# Nanobody variants against a DUF3299 domain-containing protein

The target is a DUF3299 domain-containing protein from Paracoccaceae.

Target sequence: MTTTEPAFLDFDELYSKVGVLGLEFSPRLAELAGQRVRMQGYLAPAHHGEPGPLVLTRAPFAGCSDCGSGHDWPDDSVFVFPTAAQPEFAPGKLTEVEGVLEYGSLRLADPDVLSLVRLRDAAWQDR

Starting nanobody, the initial reference: EVQLVESGGRLVRTGGSLRLSCAASGFTVSTYTMGWFRQAPGKEREVVAAIFSDDGSTWHADFVKGRFTISRDNAKNTVYLQMNSLKPEDTAVYYCAASEVDKRTGRRVILYWGQGTQVTVSS

Co-folded model of the target and the binder:
């Protein structure tokens, strides 16, 4: 067990293409679903002023109070659900997140948004 | 539970016709953008045709234009692909897919796929 790290999942591997019917999940997601994976990016709260999941983005996402509802993340954003212990994170700092990969439609209640890719039981470390 | 079940795939001769069906359960086909894809051996899966949820307009790939027609029957909750003037190059597994639009962002994503139905066109 100690000789193998979880697979690294790049943001470029989430979707294979954008076509007439929209985003297509990549075969890589199906391969890794249910396994712990590592991703690297920037964490932010999914909903300012509220407890809830975090969002992992490819580049720092400052948020924009005038960008719609304030829930409009980049298309390749990943929702992050921390382990029961709530680890602290450093906003704006490159962070490696490890969690159980889940993909598919899931409507979150707060924020009210359709989540497509998620990391469950997640933990992270600064880079 | 959402399901898409394709049927109608079979062996046909060049120049023949075939109609594929995609029966949906667990959702109403008119509320999703529905599409047909195909995948030939050794090739990437490619979109063939779509029928859009908002206005029921259709789109067809250039390589099938004038030969294939997508349609839907809301009473039967079924989407069809009428395939005319078939060529050996049309040999593939044909898949039905359903795409949801996120009302808040306008983002469209394919959420559901059928298992596929084999179409084989002989010379």
């Amino acid at each position: 067990m100690t000789t193998t790290e979880p697979a690294f999942l790049d943001f470029d591997e989430l979707y294979s293409k954008v076509g007439v019917l929209g985003l297509e999940f990549s075969p890589r997601l199906a391969e890794l679903a249910g396994q712990r994976v590592r991703m690297q990016g920037y964490l932010a709260p999914a909903h300012h002023g509220e407890p809830g999941p975090l969002v992992l983005t490819r580049a720092p996402f400052a948020g924009c109070s005038d960008c719609g509802s304030g829930h409009d993340w980049p298309d390749d954003s990943v929702f992050v659900f921390p382990t029961a212990a709530q680890p602290e994170f450093a906003p704006g700092k490159l962070t490696e997140v490890e969690g159980v990969l889940e993909y598919g439609s899931l409507r979150l209640a707060d924020p009210d948004v359709l989540s497509l890719v998620r990391l469950r039981d997640a933990a992270w470390q600064d880079r | 539970e959402v399901q898409l079940v394709e049927s109608g795939g079979r062996l046909v001769r060049t120049g023949g016709s075939l109609r594929l069906s995609c029966a949906a359960s667990g959702f109403t086909v008119s509320t999703y953008t529905m599409g047909w894809f195909r995948q030939a051996p050794g090739k990437e899966r490619e979109v063939v045709a779509a029928i859009f949820s908002d206005d029921g307009s259709t789109w067809h790939a250039d390589f099938v234009k004038g030969r294939f027609t997508i349609s839907r029957d809301n009473a039967k909750n079924t989407v069809y692909l009428q395939m005319n003037s078939l060529k050996p190059e049309d040999t593939a597994v044909y898949y039905c897919a359903a795409s949801e639009v996120d009302k808040r962002t306008g983002r469209r994503v394919i959420l559901y796929w059928g298992q596929g139905t084999q179409v084989t066109v002989s010379s």

All structures and binding effects here are model predictions, and experiments might show otherwise.

## 1. R107N and I110V

Binder R107 lies against target L23 and forms a salt bridge with target D75. Binder I110 contacts target L21 and E24, and its backbone pairs with that of target L23. The variant is predicted to bind worse and is dropped. It has no reliable modelled position, but asparagine cannot keep the salt bridge and valine offers less packing surface, so either loss may matter.

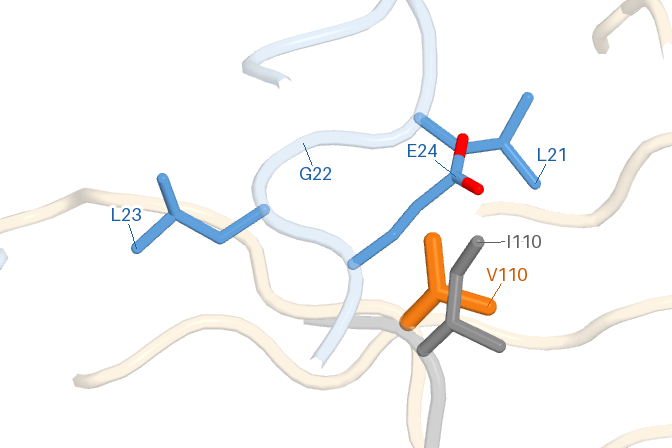
I110V beside target L21, L23 and E24, with the old side chain gray, the new one orange and target residues blue. Here and below, any dashes link polar atoms that lie close in one sampled model; the description keeps to bonds found in a majority of the models.

## 2. F52S and R104H

Binder F52 rests on target V20, while binder R104 touches target H71 and hydrogen-bonds to the backbone of target D112. This pair ranks lower, leaving the reference unchanged. The new contacts are uncertain. Serine probably leaves the valine less covered, and histidine lacks arginine's reach.

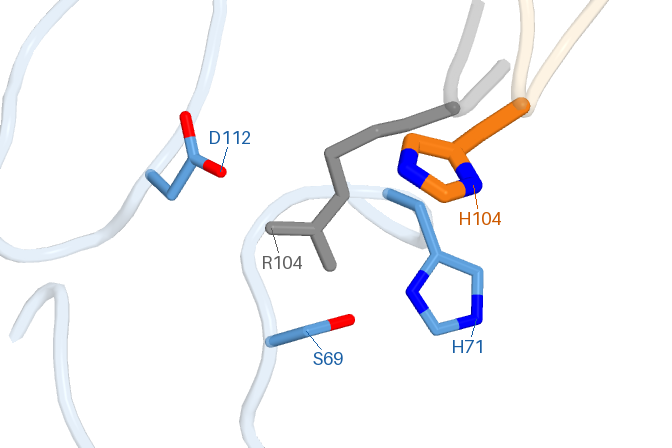
R104H with target S69, H71 and D112.

## 3. T33N and K103Y

Binder T33, in CDR1, only grazes target L21, and binder K103, in CDR3, has no stable partner. The variant is predicted to bind better and becomes the reference.

Binder N33 remains peripheral, whereas Y103 lies against target R107 and hydrogen-bonds to target D112. The salt bridge to target R107 passes from binder E100 to D102, and E100 now bonds to target S105. Tyrosine plausibly helps by offering a ring to the arginine and a hydroxyl to the aspartate, although neither mutation is tested alone.

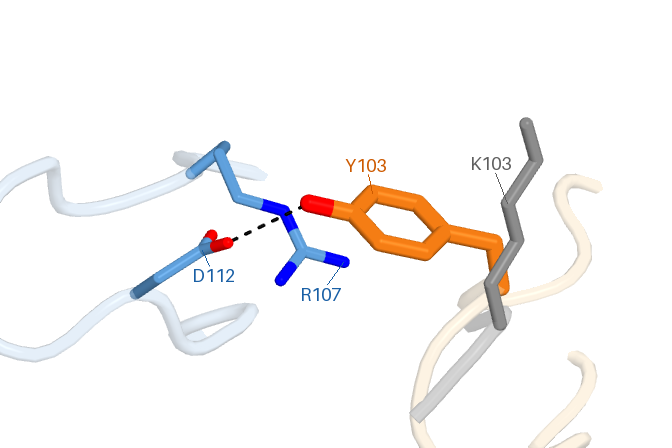
K103Y with target R107 and D112.

## 4. T105L and R108H

Binder T105 touches target H71. Binder R108 contacts target L21 and hydrogen-bonds to the target backbone at V20 and L23. Together the mutations are predicted to be very harmful and are discarded. No dependable pose emerges; leucine may crowd target H71, or histidine may fail to reach target V20.

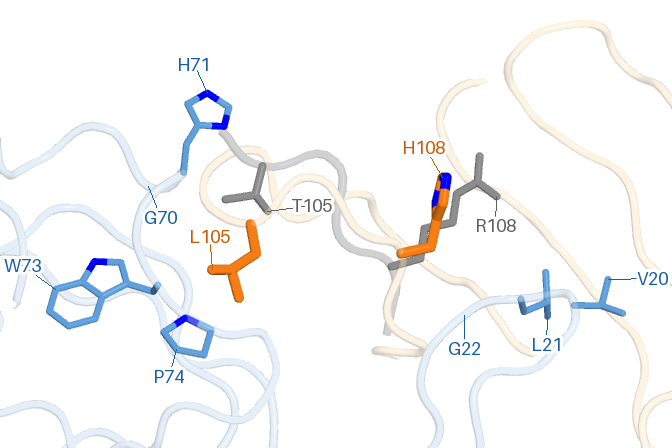
R108H and T105L with target V20, L21 and H71.

## 5. R104L and I110F

Binder R104 now forms a salt bridge with target D112, close to the like charge of target R107. Binder I110 sits against target L21 and E24. The variant ranks far lower, so the reference stands. Its placement is unresolved, but leucine cannot pair with aspartate, and phenylalanine may be too bulky where the two backbones meet.

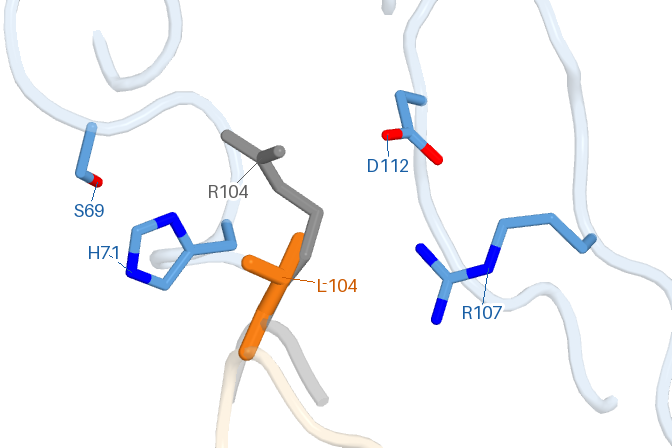
R104L overlaid on the reference pose, near target R107 and D112.

## 6. S99Y and E100T

In CDR3, binder S99 touches target L21 and hydrogen-bonds to its backbone, while binder E100 bonds to target S105. Predicted binding is much worse, and neither mutation is kept. Without a trustworthy structure, one possible explanation is that tyrosine overfills a space suited to serine. Threonine may also fall short of target S105.

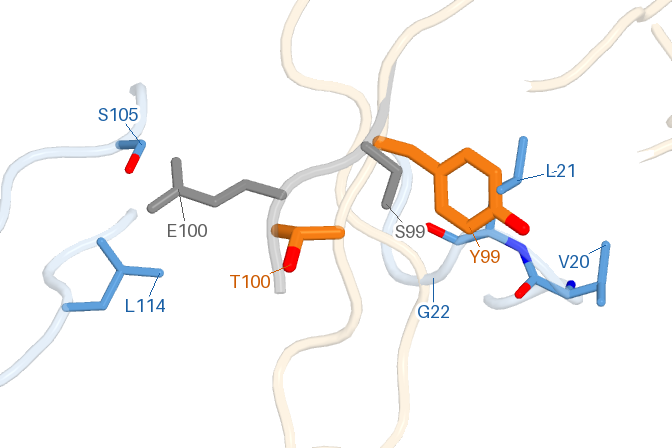
E100T and S99Y overlaid on the reference pose, near target L21, S105 and L114.

## 7. F52Y and S99V

Binder F52, in CDR2, covers target V20, and binder S99 bonds to the backbone of target L21. The variant falls far below the reference in rank and is set aside. It cannot be placed reliably. Valine's lack of a hydroxyl may cost the hydrogen bond, though F52Y could also contribute.

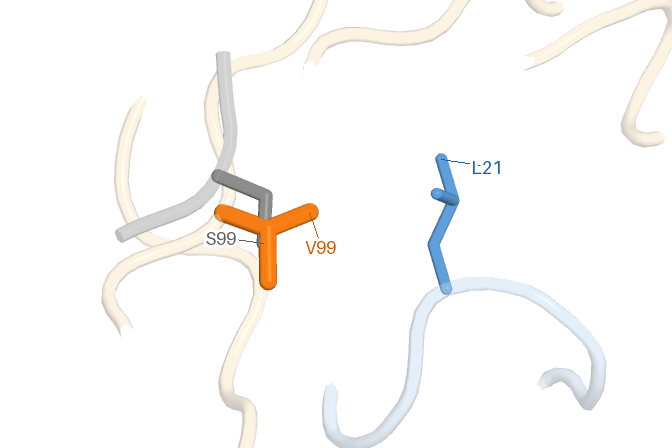
S99V beside target L21.

## 8. D102F and Y103R

Binder D102 pairs with target R107 and touches target L114, while binder Y103 engages target R107 and D112. The combination is predicted to be harmful and is not retained. In an altered pose, binder F102 meets target D75 and L116, and binder R103 bonds to the target backbone at W73 and P74. These contacts apparently do not replace the polar network around target R107 and D112.

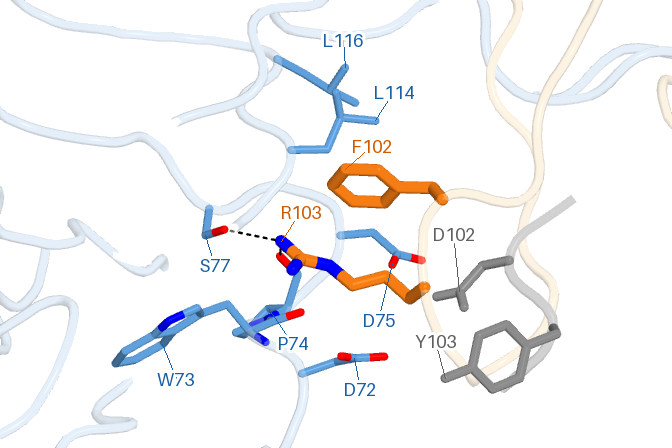
Y103R and D102F near target W73, P74, D75 and L116, with the reference overlaid on the new pose.

## 9. E100F and Y103R

Binder E100 hydrogen-bonds to target S105, and binder Y103 spans target R107 and D112. The variant ranks lower, and the reference holds. Binder F100 contacts target L114, but binder R103 finds no lasting partner and D102 loses its hold on target R107 and L114. Both variants containing Y103R are consistent with a positive charge being unwelcome near target R107, though neither isolates it.

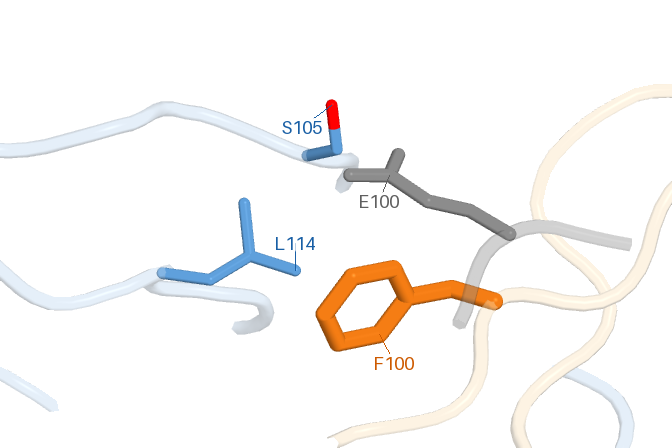
E100F with target S105 and L114.

## 10. R104K and R108K

Binder R104 engages target D112 while lying near target R107, and binder R108 contacts target V20, L21 and L23. These charge-preserving mutations are predicted to be helpful, and the variant becomes the reference.

Binder K104 bonds to the backbones of target G68 and D112, giving up the salt bridge but avoiding the close approach to target R107. Binder K108 keeps only the backbone pairing with target L23. Reduced repulsion at position 104 may explain the gain, but the two contributions cannot be separated.

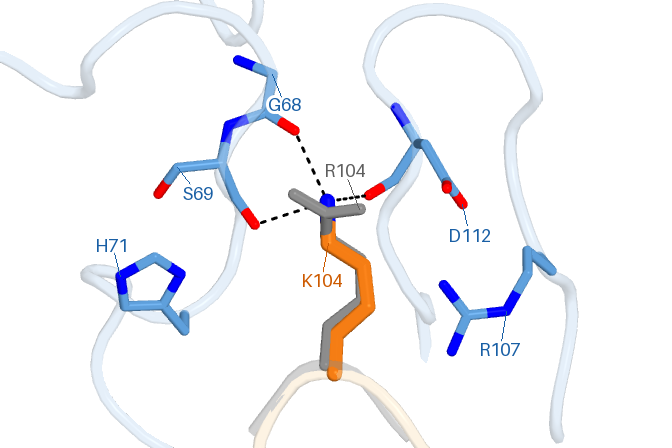
R104K with target G68, R107 and D112.

## 11. K104R and R107Y

Binder K104 bonds to target G68 and D112. Binder R107 touches target L23, bonds to the backbone of target W73 and pairs with target D75. The variant is predicted to bind far worse and is dropped. Binder Y107 rests against target D75 and L116 without either polar interaction, and binder R104 again approaches target R107. Lost attraction and renewed repulsion probably combine.

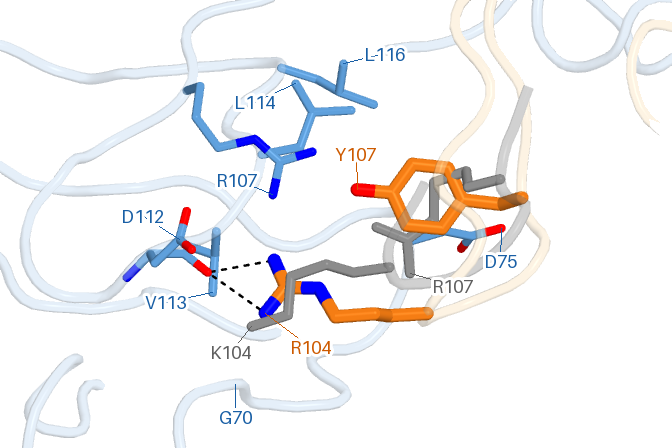
K104R and R107Y with target D75, R107, D112 and L116.

## 12. V29F and L111A

Binder V29, in CDR1, makes no persistent target contact, while binder L111, in CDR3, leans on target S105. The variant ranks higher and replaces the reference. Binder F29 likewise has no stable partner, and A111 only brushes target S105. The contacts do not explain the improvement.

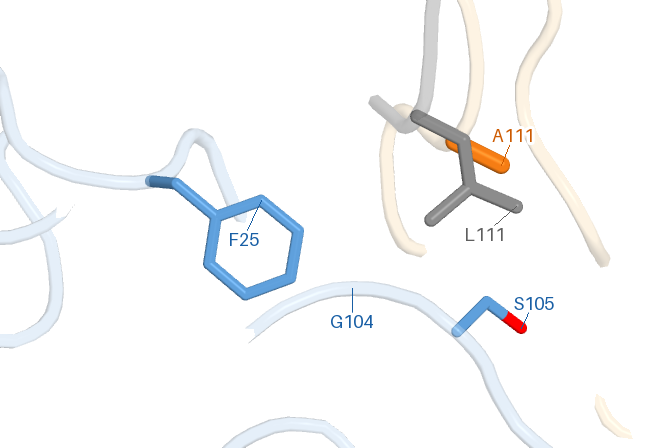
L111A with target F25, G104 and S105.

## 13. F52Y and D102N

Binder F52 contacts target V20, and binder D102 forms a salt bridge with target R107 beside target L114. The pair ranks much lower and is not carried forward. Binder Y52 bonds to the backbone of target V20, but binder N102 disengages, Y103 loses its contacts and K104 loses its bond to target D112. The negative charge may therefore anchor this stretch of CDR3, although F52Y, also present in variant 7, remains a possible cause.

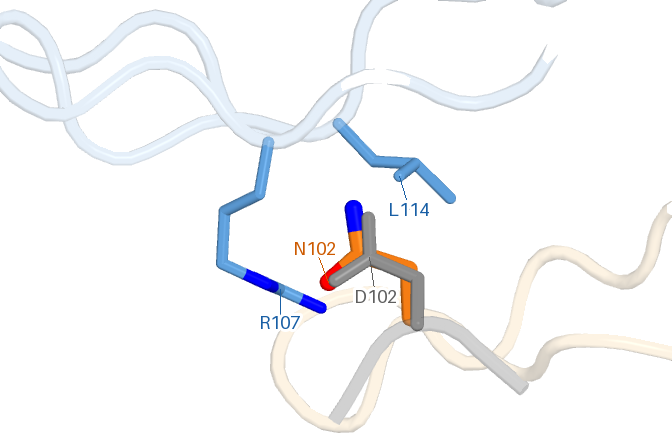
D102N with target R107 and L114.

## 14. D102M and V109N

Binder D102 pairs with target R107, while binder V109 nestles among target L23, F25 and L116. The mutations are predicted to be strongly harmful, so the reference stays. The bound arrangement is uncertain, but methionine removes the charge, and polar asparagine probably suits the hydrophobic patch poorly.

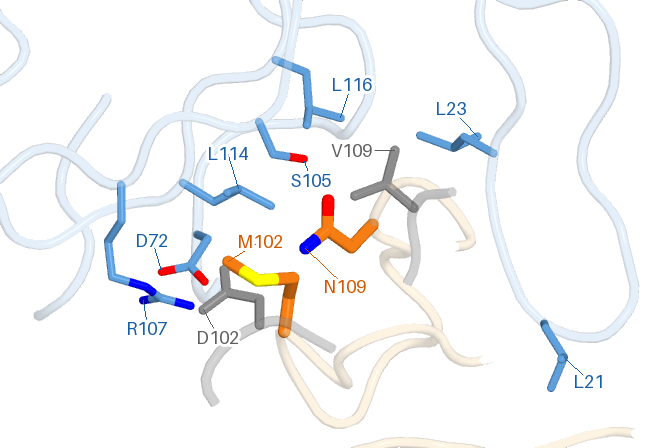
V109N and D102M with target L23, R107, L114 and L116.

## 15. W59V and E100T

Binder W59, in CDR2, lies against target V20. Binder E100 bonds to target S105 and touches target L114. The variant is predicted to bind much worse and is discarded. No convincing pose is available. Valine may cover target V20 less well than tryptophan, and threonine may shorten the reach at position 100.

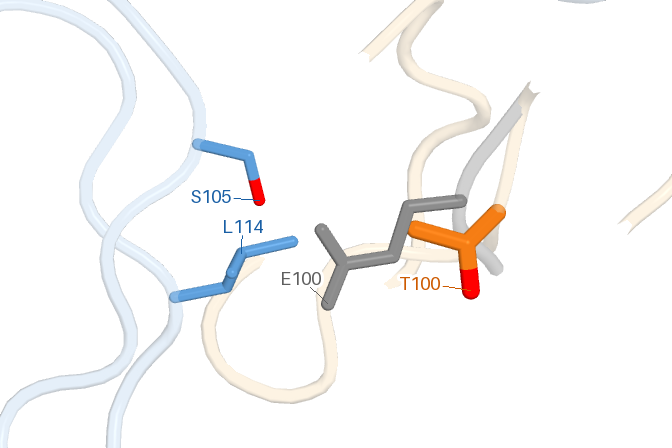
E100T overlaid on the reference pose, near target S105 and L114.

## The best design and what the predictions favor

Variant 12 is the best overall and ranks far higher than the start, with a confidently predicted interface. It carries V29F, T33N, K103Y, R104K, R108K and L111A.

Final sequence: EVQLVESGGRLVRTGGSLRLSCAASGFTFSTYNMGWFRQAPGKEREVVAAIFSDDGSTWHADFVKGRFTISRDNAKNTVYLQMNSLKPEDTAVYYCAASEVDYKTGRKVIAYWGQGTQVTVSS

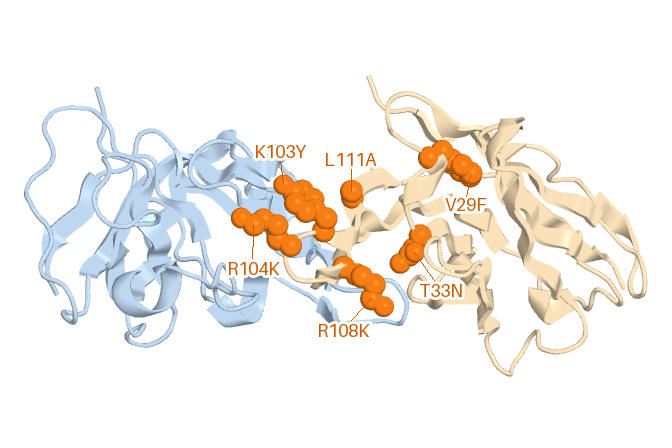
The final complex, with the target pale blue, the binder pale orange and side chains that differ from the start as orange spheres.

The predictions favor hydrophobic cover for target V20, supplied by binder V47, F52 and W59, and for target L21, supplied by binder F37, A50 and I110. A small hydrogen-bonding serine suits binder position 99. Binder K108 and I110 pair through their backbones with target L23, while nonpolar V109 between them meets target L23, F25 and L116.

Elsewhere, CDR3 is favored when it complements the target's polar groups. Binder E100 reaches target S105, acidic binder D102 pairs with target R107, and basic binder R107 pairs with target D75. Tyrosine at binder position 103 and lysine at 104 engage target D112.

Because all mutations come in pairs, preferences at single positions remain inferences. Within the binder, the predictions argue against removing the charges at 102 and 107, placing arginine at 103 or 104, enlarging S99, replacing E100 or F52, shrinking W59, resizing I110 or making V109 polar.